Interviewer: What surface does this nanobody cover on FAD assembly factor SdhE from Alphaproteobacteria?

Designer: A mostly helical patch near the N terminus, rich in lysine and arginine, plus a second stretch farther along the chain. The structures and binding effects here are all computed, and none is measured.

Interviewer: The target sequence is: MTEPIELKRKRLLYRSKYCGNKEMDLILGTFAERNLETLSELQLNRYDELIRTPDLDLYDWIIGRKPVPPEFDHDVMKLLQAFKFYVERSESY

The starting nanobody is: QVQLVESGGGLVQAGGSLRLSCAASGRTSLIDLVGWFRQAPGKEREFVAVVNWKGGITDYAHSVKGRFTISRDNAKNTVYLQMNSLKPEDTAVYYCAVVLDVKYDPPTVYWGQGTQVTVSS

Predicted structure:
């Protein structure tokens, strides 16, 4: 029951844009639009696991309010943390 | 569990049209995405089209854009693939696939058995 990578990308894009929290929708939705097409399948799986965590924990890890748990402190988390800088600049408009 | 039944395949001359159907039954309320894939003899299965179940967002493989349209009928739990301007290279077994995505659980994928489309020149 292996999910095809093309379906996985579209599912994750939709989930990122409509996660139910407006601030997280913006952060994750914009990240997904710019990055999911180029992520490897391993990276897509890592992203999938992250967005299944509670939104408040994920937000706090991305912005640095809480330390990232070791199991999630991987390359995709680092991409998200770097990306939050871009989103924060956009919001200052 | 979700069961999928494809139909609508057949033999058609180049330039013709077919409409494929994928009827879903069972736990259909959990369906997140429905996609169409195809596999020609001796080739890898390739992506054709996808629609998200609730929002209607679609995407297509470059080779079928402008010729194929994916759509859905929520009342019938059915997804369609309208195939126009068919070419011999569209000849393949067409499969539908659904992804069930339940929060906090890994996604589950179900496949149909496939329907043959043959386009003669």
């Amino acid at each position: 029951m292996t999910e095809p990578i093309e379906l996985k990308r579209k599912r994750l894009l939709y989930r990122s844009k409509y996660c139910g929290n407006k601030e997280m929708d913006l952060i994750l939705g914009t990240f997904a639009e710019r990055n999911l097409e180029t992520l490897s399948e391993l990276q897509l799986n890592r992203y999938d696991e992250l967005i299944r965590t509670p939104d408040l924990d994920l937000y706090d890890w991305i912005i640095g309010r809480k330390p990232v748990p070791p199991e999630f402190d991987h390359d995709v988390m680092k991409l998200l943390q770097a990306f939050k800088f871009y989103v924060e600049r956009s919001e200052s408009y | 569990q979700v069961q999928l039944v494809e139909s609508g395949g057949g033999l058609v001359q180049a330039g013709g049209s077919l409409r494929l159907s994928c009827a879903a039954s069972g736990r259909t309320s959990l369906i997140d995405l429905v996609g169409w894939f195809r596999q020609a003899p001796g080739k890898e299965r390739e992506f054709v089209a996808v629609v998200n179940w609730k929002g209607g967002i679609t995407d297509y493989a470059h080779s079928v854009k402008g010729r194929f349209t994916i759509s859905r009928d929520n009342a019938k739990n059915t997804v369609y693939l309208q195939m126009n301007s068919l070419k011999p290279e569209d000849t393949a077994v067409y499969y539908c696939a659904v992804v069930l995505d339940v929060k906090y659980d890994p996604p589950t994928v179900y496949w149909g058995q496939g329907t043959q489309v043959t386009v003669s020149s």

Numbering runs sequentially along each chain, with no antibody scheme. What does V to E at position 99 of the binder do?

Designer: V99, in CDR3, rests against target E3 and L7. The mutant scores about the same, so the starting design remains the incumbent. E99 keeps both contacts and forms a salt bridge with target R11, but sits near the negative E3. Binder D32 gains a bridge to target R15, while binder D101 loses its bridges to R11 and R52. The gains and losses probably cancel.

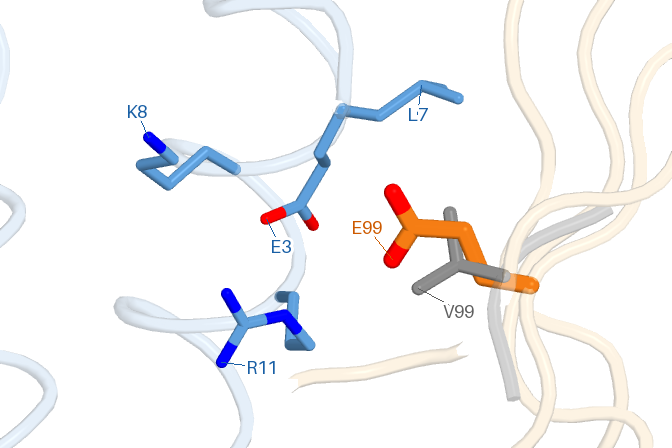
V to E at position 99, with the old side chain gray, the new one orange, and target E3, L7, K8 and R11 blue. Each close-up shows one of several predicted models, with close polar atoms joined by dashes; the text goes by what most predictions agree on, which may be fewer bonds.

Interviewer: And V to G at position 109?

Designer: V109, also in CDR3, lies against target E3. The mutation is predicted to destabilize the complex. No reliable pose emerges, but glycine plausibly gives up that packing and loosens the loop.

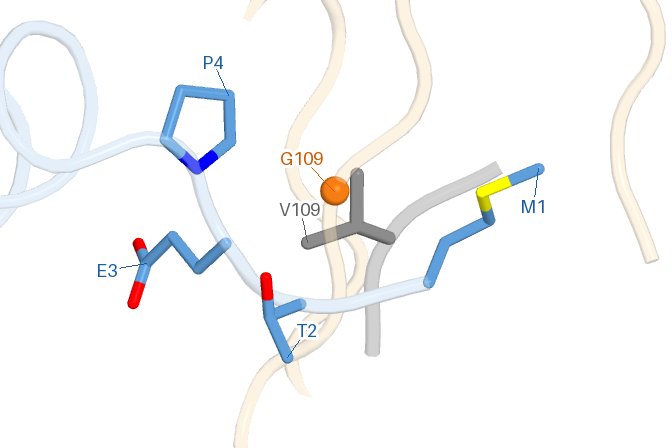
V to G at position 109, near target M1, T2, E3 and P4.

Interviewer: What about V to Y at position 109?

Designer: This puts an aromatic ring where valine meets target E3. The mutant is inferior by the score. Its placement is too uncertain to read contacts from, though the ring may be too bulky here.

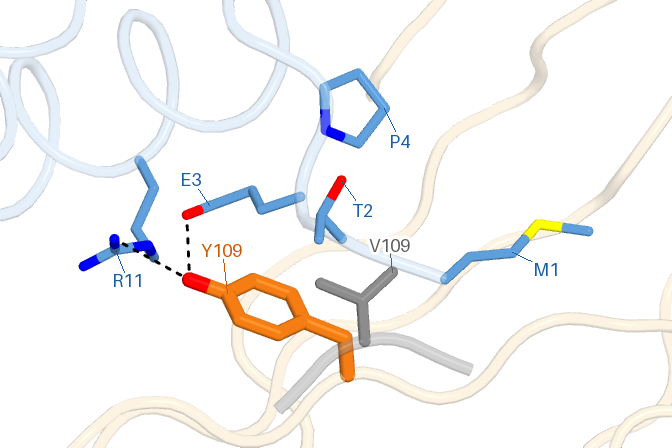
V to Y at position 109, with target E3, P4 and R11.

Interviewer: How does D to P at position 101 fare?

Designer: D101, in CDR3, forms salt bridges with target R11, R15 and R52. Proline is predicted to diminish binding. There is no dependable structure, but proline cannot pair with those arginines, and it may also distort the loop.

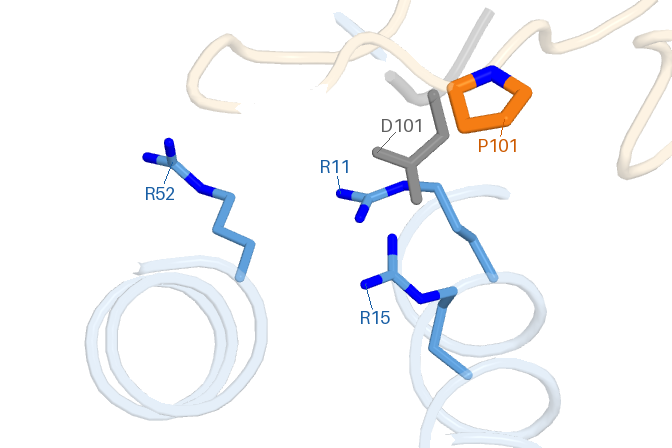
D to P at position 101, with target R11, R15 and R52.

Interviewer: And V to H at position 109?

Designer: Again the valine touching target E3 is replaced. The change is computed to be unfavorable, and the contacts are unresolved. Like tyrosine, histidine may fit poorly where a compact, branched side chain sits.

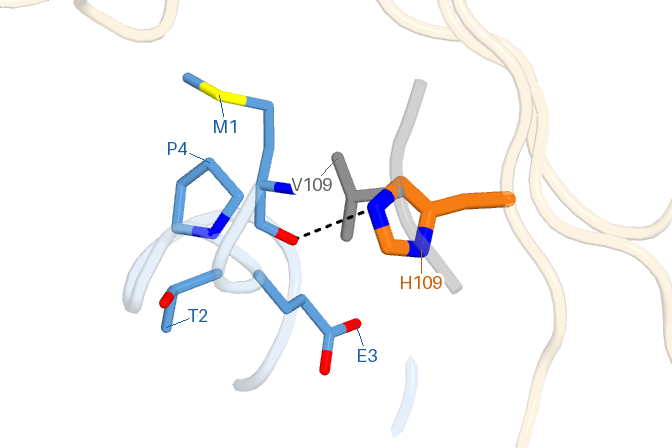
V to H at position 109, near target M1, T2, E3 and P4.

Interviewer: What happens with L to K at position 33?

Designer: L33, in CDR1, nestles against target L7, K10 and R11. The mutant is predicted to bind more weakly. Its pose is uncertain, but a positive charge beside K10 and R11 would likely be repelled.

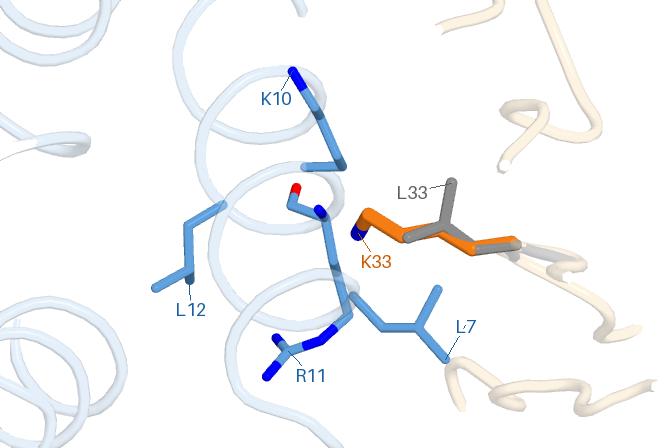
L to K at position 33, overlaid on the earlier pose, with target L7, K10 and R11.

Interviewer: And L to M at position 33?

Designer: The leucine contacting target L7, K10 and R11 becomes an unbranched hydrophobic residue. Predicted binding is essentially unchanged, and the incumbent stays. M33 keeps K10 and R11 but loses L7, while binder D32 and K103 gain salt bridges to target R15 and D55, respectively. Those may offset the lost packing.

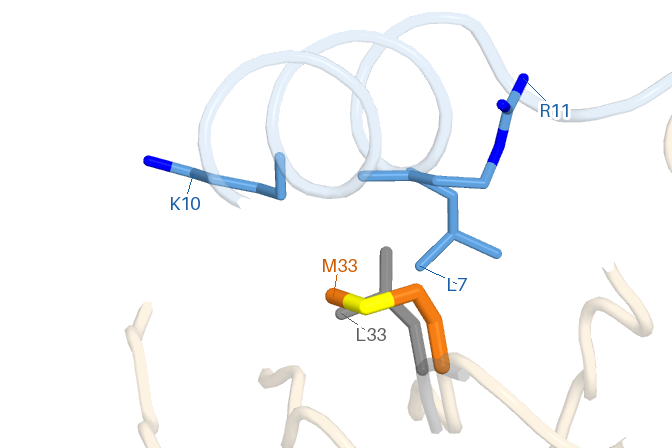
L to M at position 33, with target L7, K10 and R11.

Interviewer: What about G to S at position 55 together with V to G at position 109?

Designer: G55, in CDR2, only grazes target Y14, and V109 meets target E3. The pair is predicted to destabilize the complex, with no trustworthy pose. Glycine at 109 is unfavorable alone and could account for this, so the serine's effect is unknown.

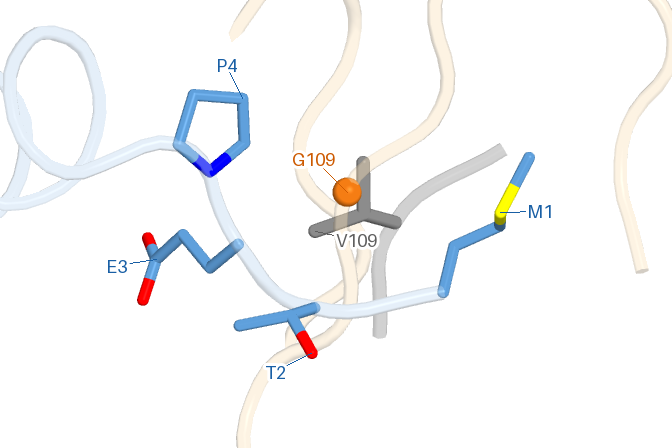
V to G at position 109, beside target M1, T2, E3 and P4.

Interviewer: And P to E at position 107 with V to P at position 109?

Designer: In CDR3, P107 leans on target R11 and V109 on target E3. This mutant is inferior by the score, and its contacts cannot be assigned. Removing one proline and adding another may reshape the loop, but neither mutation can be singled out.

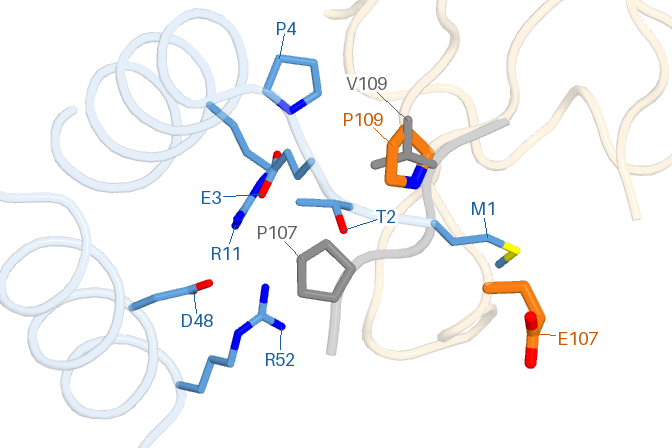
P to E at position 107 and V to P at position 109, overlaid on the earlier pose, with target E3, R11 and R52.

Interviewer: What does V to R at position 99 do?

Designer: It replaces the valine against target E3 and L7, and is predicted to diminish binding. No clear pose results. Arginine might pair with E3, but it is long and shares the charge of nearby target R11, which could explain why glutamate is tolerated and arginine is not.

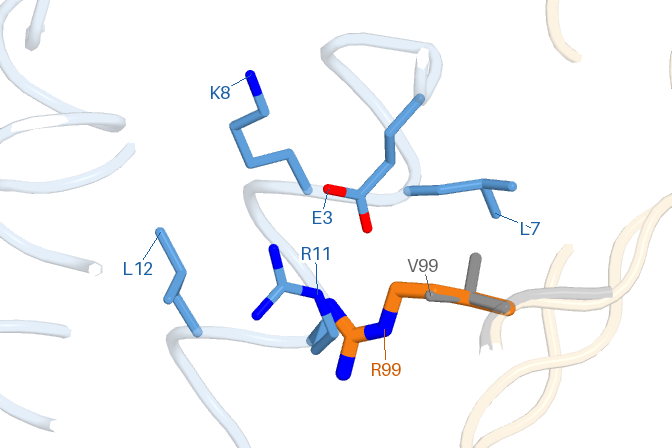
V to R at position 99, overlaid on the earlier pose, with target E3, L7 and R11.

Interviewer: And L to R at position 33?

Designer: This is the leucine beside target L7, K10 and R11 again. Arginine is computed to be unfavorable. The geometry is unsettled, but as with lysine, repulsion from the basic helix is a likely cause.

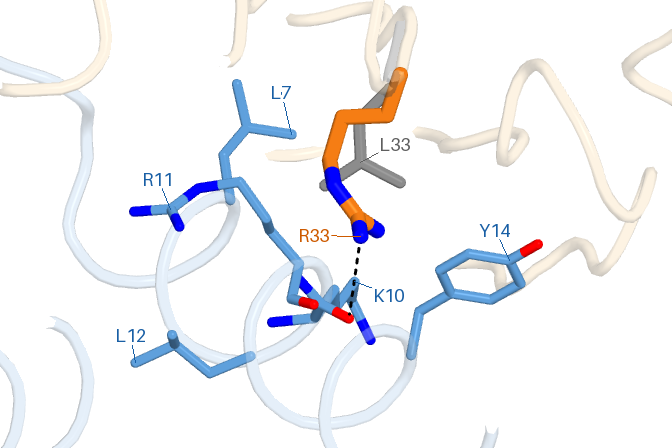
L to R at position 33, with target L7, K10, R11 and Y14.

Interviewer: How about P to W at position 107?

Designer: The proline ring sits against target R11. The mutant is predicted to bind more weakly, and cannot be placed with confidence. Tryptophan can stack on arginine, but here its bulk, or the loss of proline's rigidity, may matter more.

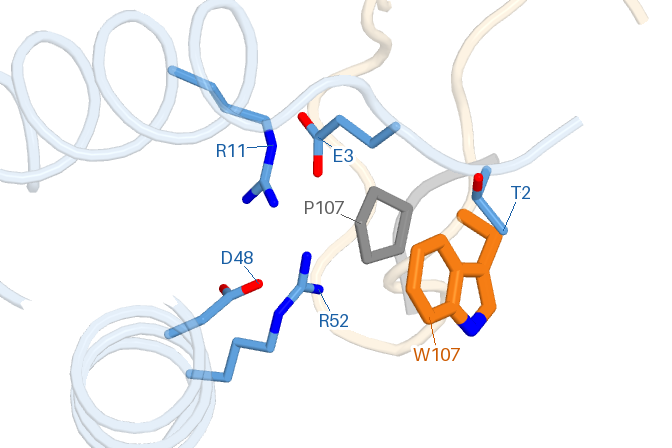
P to W at position 107, with target E3, R11, D48 and R52.

Interviewer: And I to S at position 57?

Designer: I57, in CDR2, lies against target Y14. The mutation is predicted to boost binding, and this mutant becomes the incumbent. S57 forms a hydrogen bond to target K10, and binder N52 now also contacts that lysine. A small hydroxyl side chain probably suits the charged tip of K10 well enough to outweigh the lost contact with Y14.

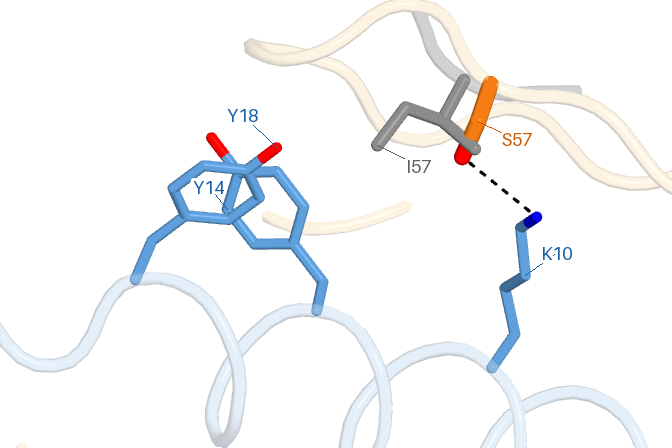
I to S at position 57, with target K10, Y14 and Y18.

Interviewer: On that background, what about L to V at position 33 with T to S at position 58?

Designer: L33 contacts target L7, K10 and R11, while T58 in CDR2 just brushes K10. The pair is superior by the score, and both mutations carry forward. V33 and S58 keep those same contacts. Binder D32 gains packing with target R11, and binder V99 with target E3, while binder V102 loses a backbone hydrogen bond to target R52. The shorter valine may let its neighbors settle closer, but neither mutation is tested alone, so the credit belongs to the pair.

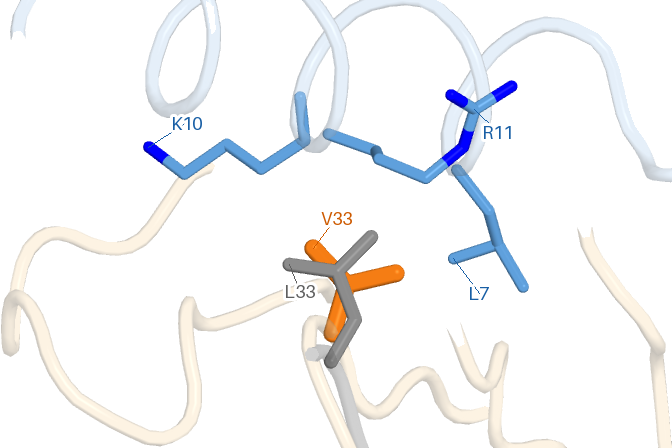
L to V at position 33, with target L7, K10 and R11.

Interviewer: What does N to M at position 52 do?

Designer: In the incumbent, N52 of CDR2 touches target K10 and Y14. Methionine is predicted to stabilize the complex and is kept. It retains both contacts and reaches target L13 and Y18. Binder D32 and D59 gain packing with target Y14 and K10, respectively, while binder W111 loses target M1. The longer, flexible, nonpolar side chain likely covers a hydrophobic patch that asparagine leaves exposed.

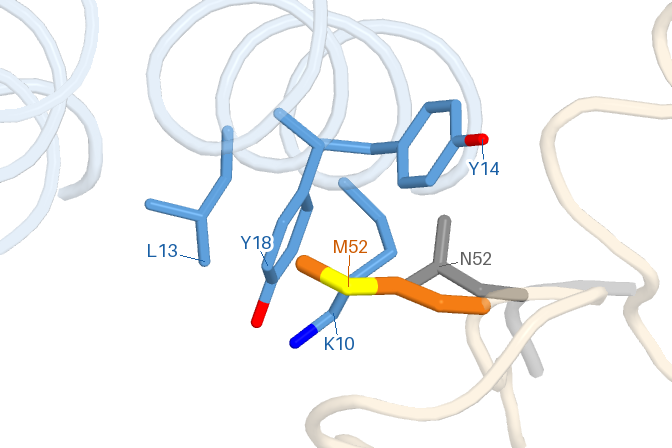
N to M at position 52, with target K10, L13, Y14 and Y18.

Interviewer: And S to N at position 58 with P to K at position 107?

Designer: S58 skims target K10, and P107 rests on target R11. The mutant is predicted to bind far more weakly than the incumbent. N58 remains marginal, and K107 finds no consistent partner. Binder M52 gains target R11, but binder D32 loses its packing with R11 and Y14, and binder V33 with K10. Losing proline may disturb the wider interface, though this pair does not isolate it.

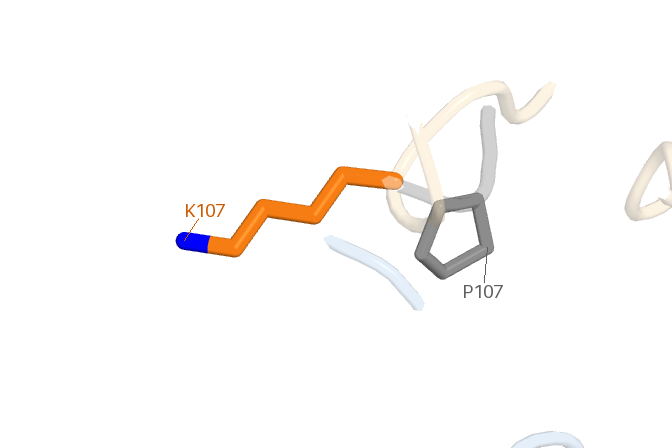
P to K at position 107, with the old binder overlaid on the new pose and no target residue near enough to draw.

Interviewer: How does V to T at position 109 fare?

Designer: The valine against target E3 becomes a polar residue of similar shape. The change is computed to be roughly neutral, so valine stays. T109 makes only glancing contact with target E3 and P4. Binder W111 regains target M1, while binder K103 loses its packing with target R52 and its bridge to target D55. Since glycine and the aromatic residues fare worse on the starting background, a compact, branched shape may be what counts.

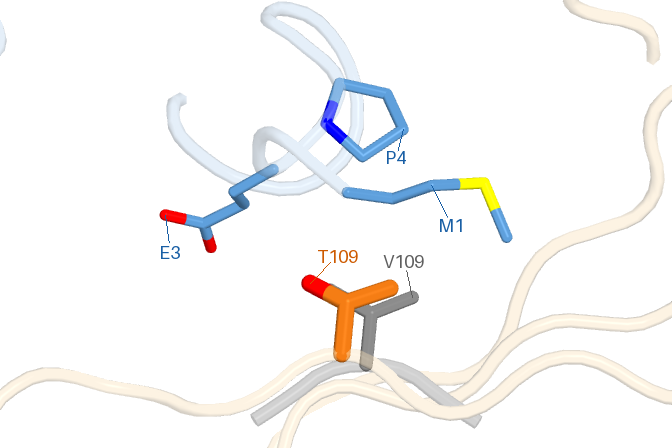
V to T at position 109, with target M1, E3 and P4.

Interviewer: And P to E at position 107 alone?

Designer: This offers a negative charge where proline meets target R11. It is predicted to destabilize the complex greatly. E107 forms no salt bridge and merely grazes target M1. Binder M52 gains target R11 and binder S58 a backbone hydrogen bond to target K10, but binder D32 again loses packing with R11 and Y14, and binder V33 with K10. Every mutant lacking this proline scores worse, suggesting that its shape and rigidity matter more than charge.

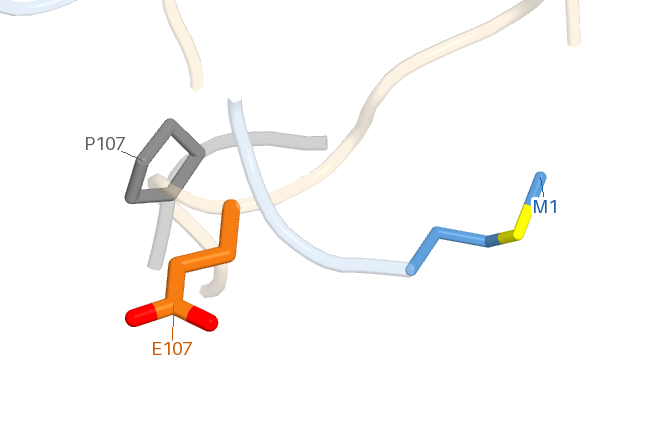
P to E at position 107, with the old binder overlaid on the new pose, near target M1.

Interviewer: Which design comes out best overall?

Designer: The one with L to V at position 33, N to M at position 52, I to S at position 57 and T to S at position 58. It is far superior to the start by the score, and its predicted interface is moderately confident.

Its sequence is: QVQLVESGGGLVQAGGSLRLSCAASGRTSLIDVVGWFRQAPGKEREFVAVVMWKGGSSDYAHSVKGRFTISRDNAKNTVYLQMNSLKPEDTAVYYCAVVLDVKYDPPTVYWGQGTQVTVSS

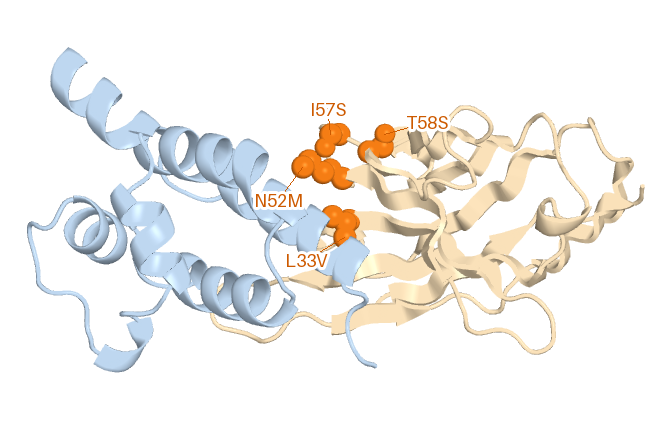
The whole final complex, with the target pale blue, the binder pale orange and the side chains that differ from the start as orange spheres.

Interviewer: So what does this target want from a binder?

Designer: The predictions favor acidic side chains facing its basic residues: binder D101 with target R11, R15 and R52, binder D32 with R15, and binder D59 with K10. Of these, only D101 is probed by mutation. Framework residues F37, F47 and W111, also unvaried, cover target P4, E6 and L7.

Along the helix, they favor an uncharged, hydrophobic residue at binder position 33, with valine doing best in the company of serine at 58. Position 52 suits a long nonpolar side chain that reaches target L13, Y14 and Y18, and position 57 a small hydrogen-bonding partner for target K10. In CDR3, they favor proline at 107 and a compact, branched residue at 109.

They disfavor positive charge at 33 or 99, proline in place of aspartate at 101, and glycine or aromatic rings at 109. They also argue against trading the proline at 107 for a side chain whose charge merely looks complementary.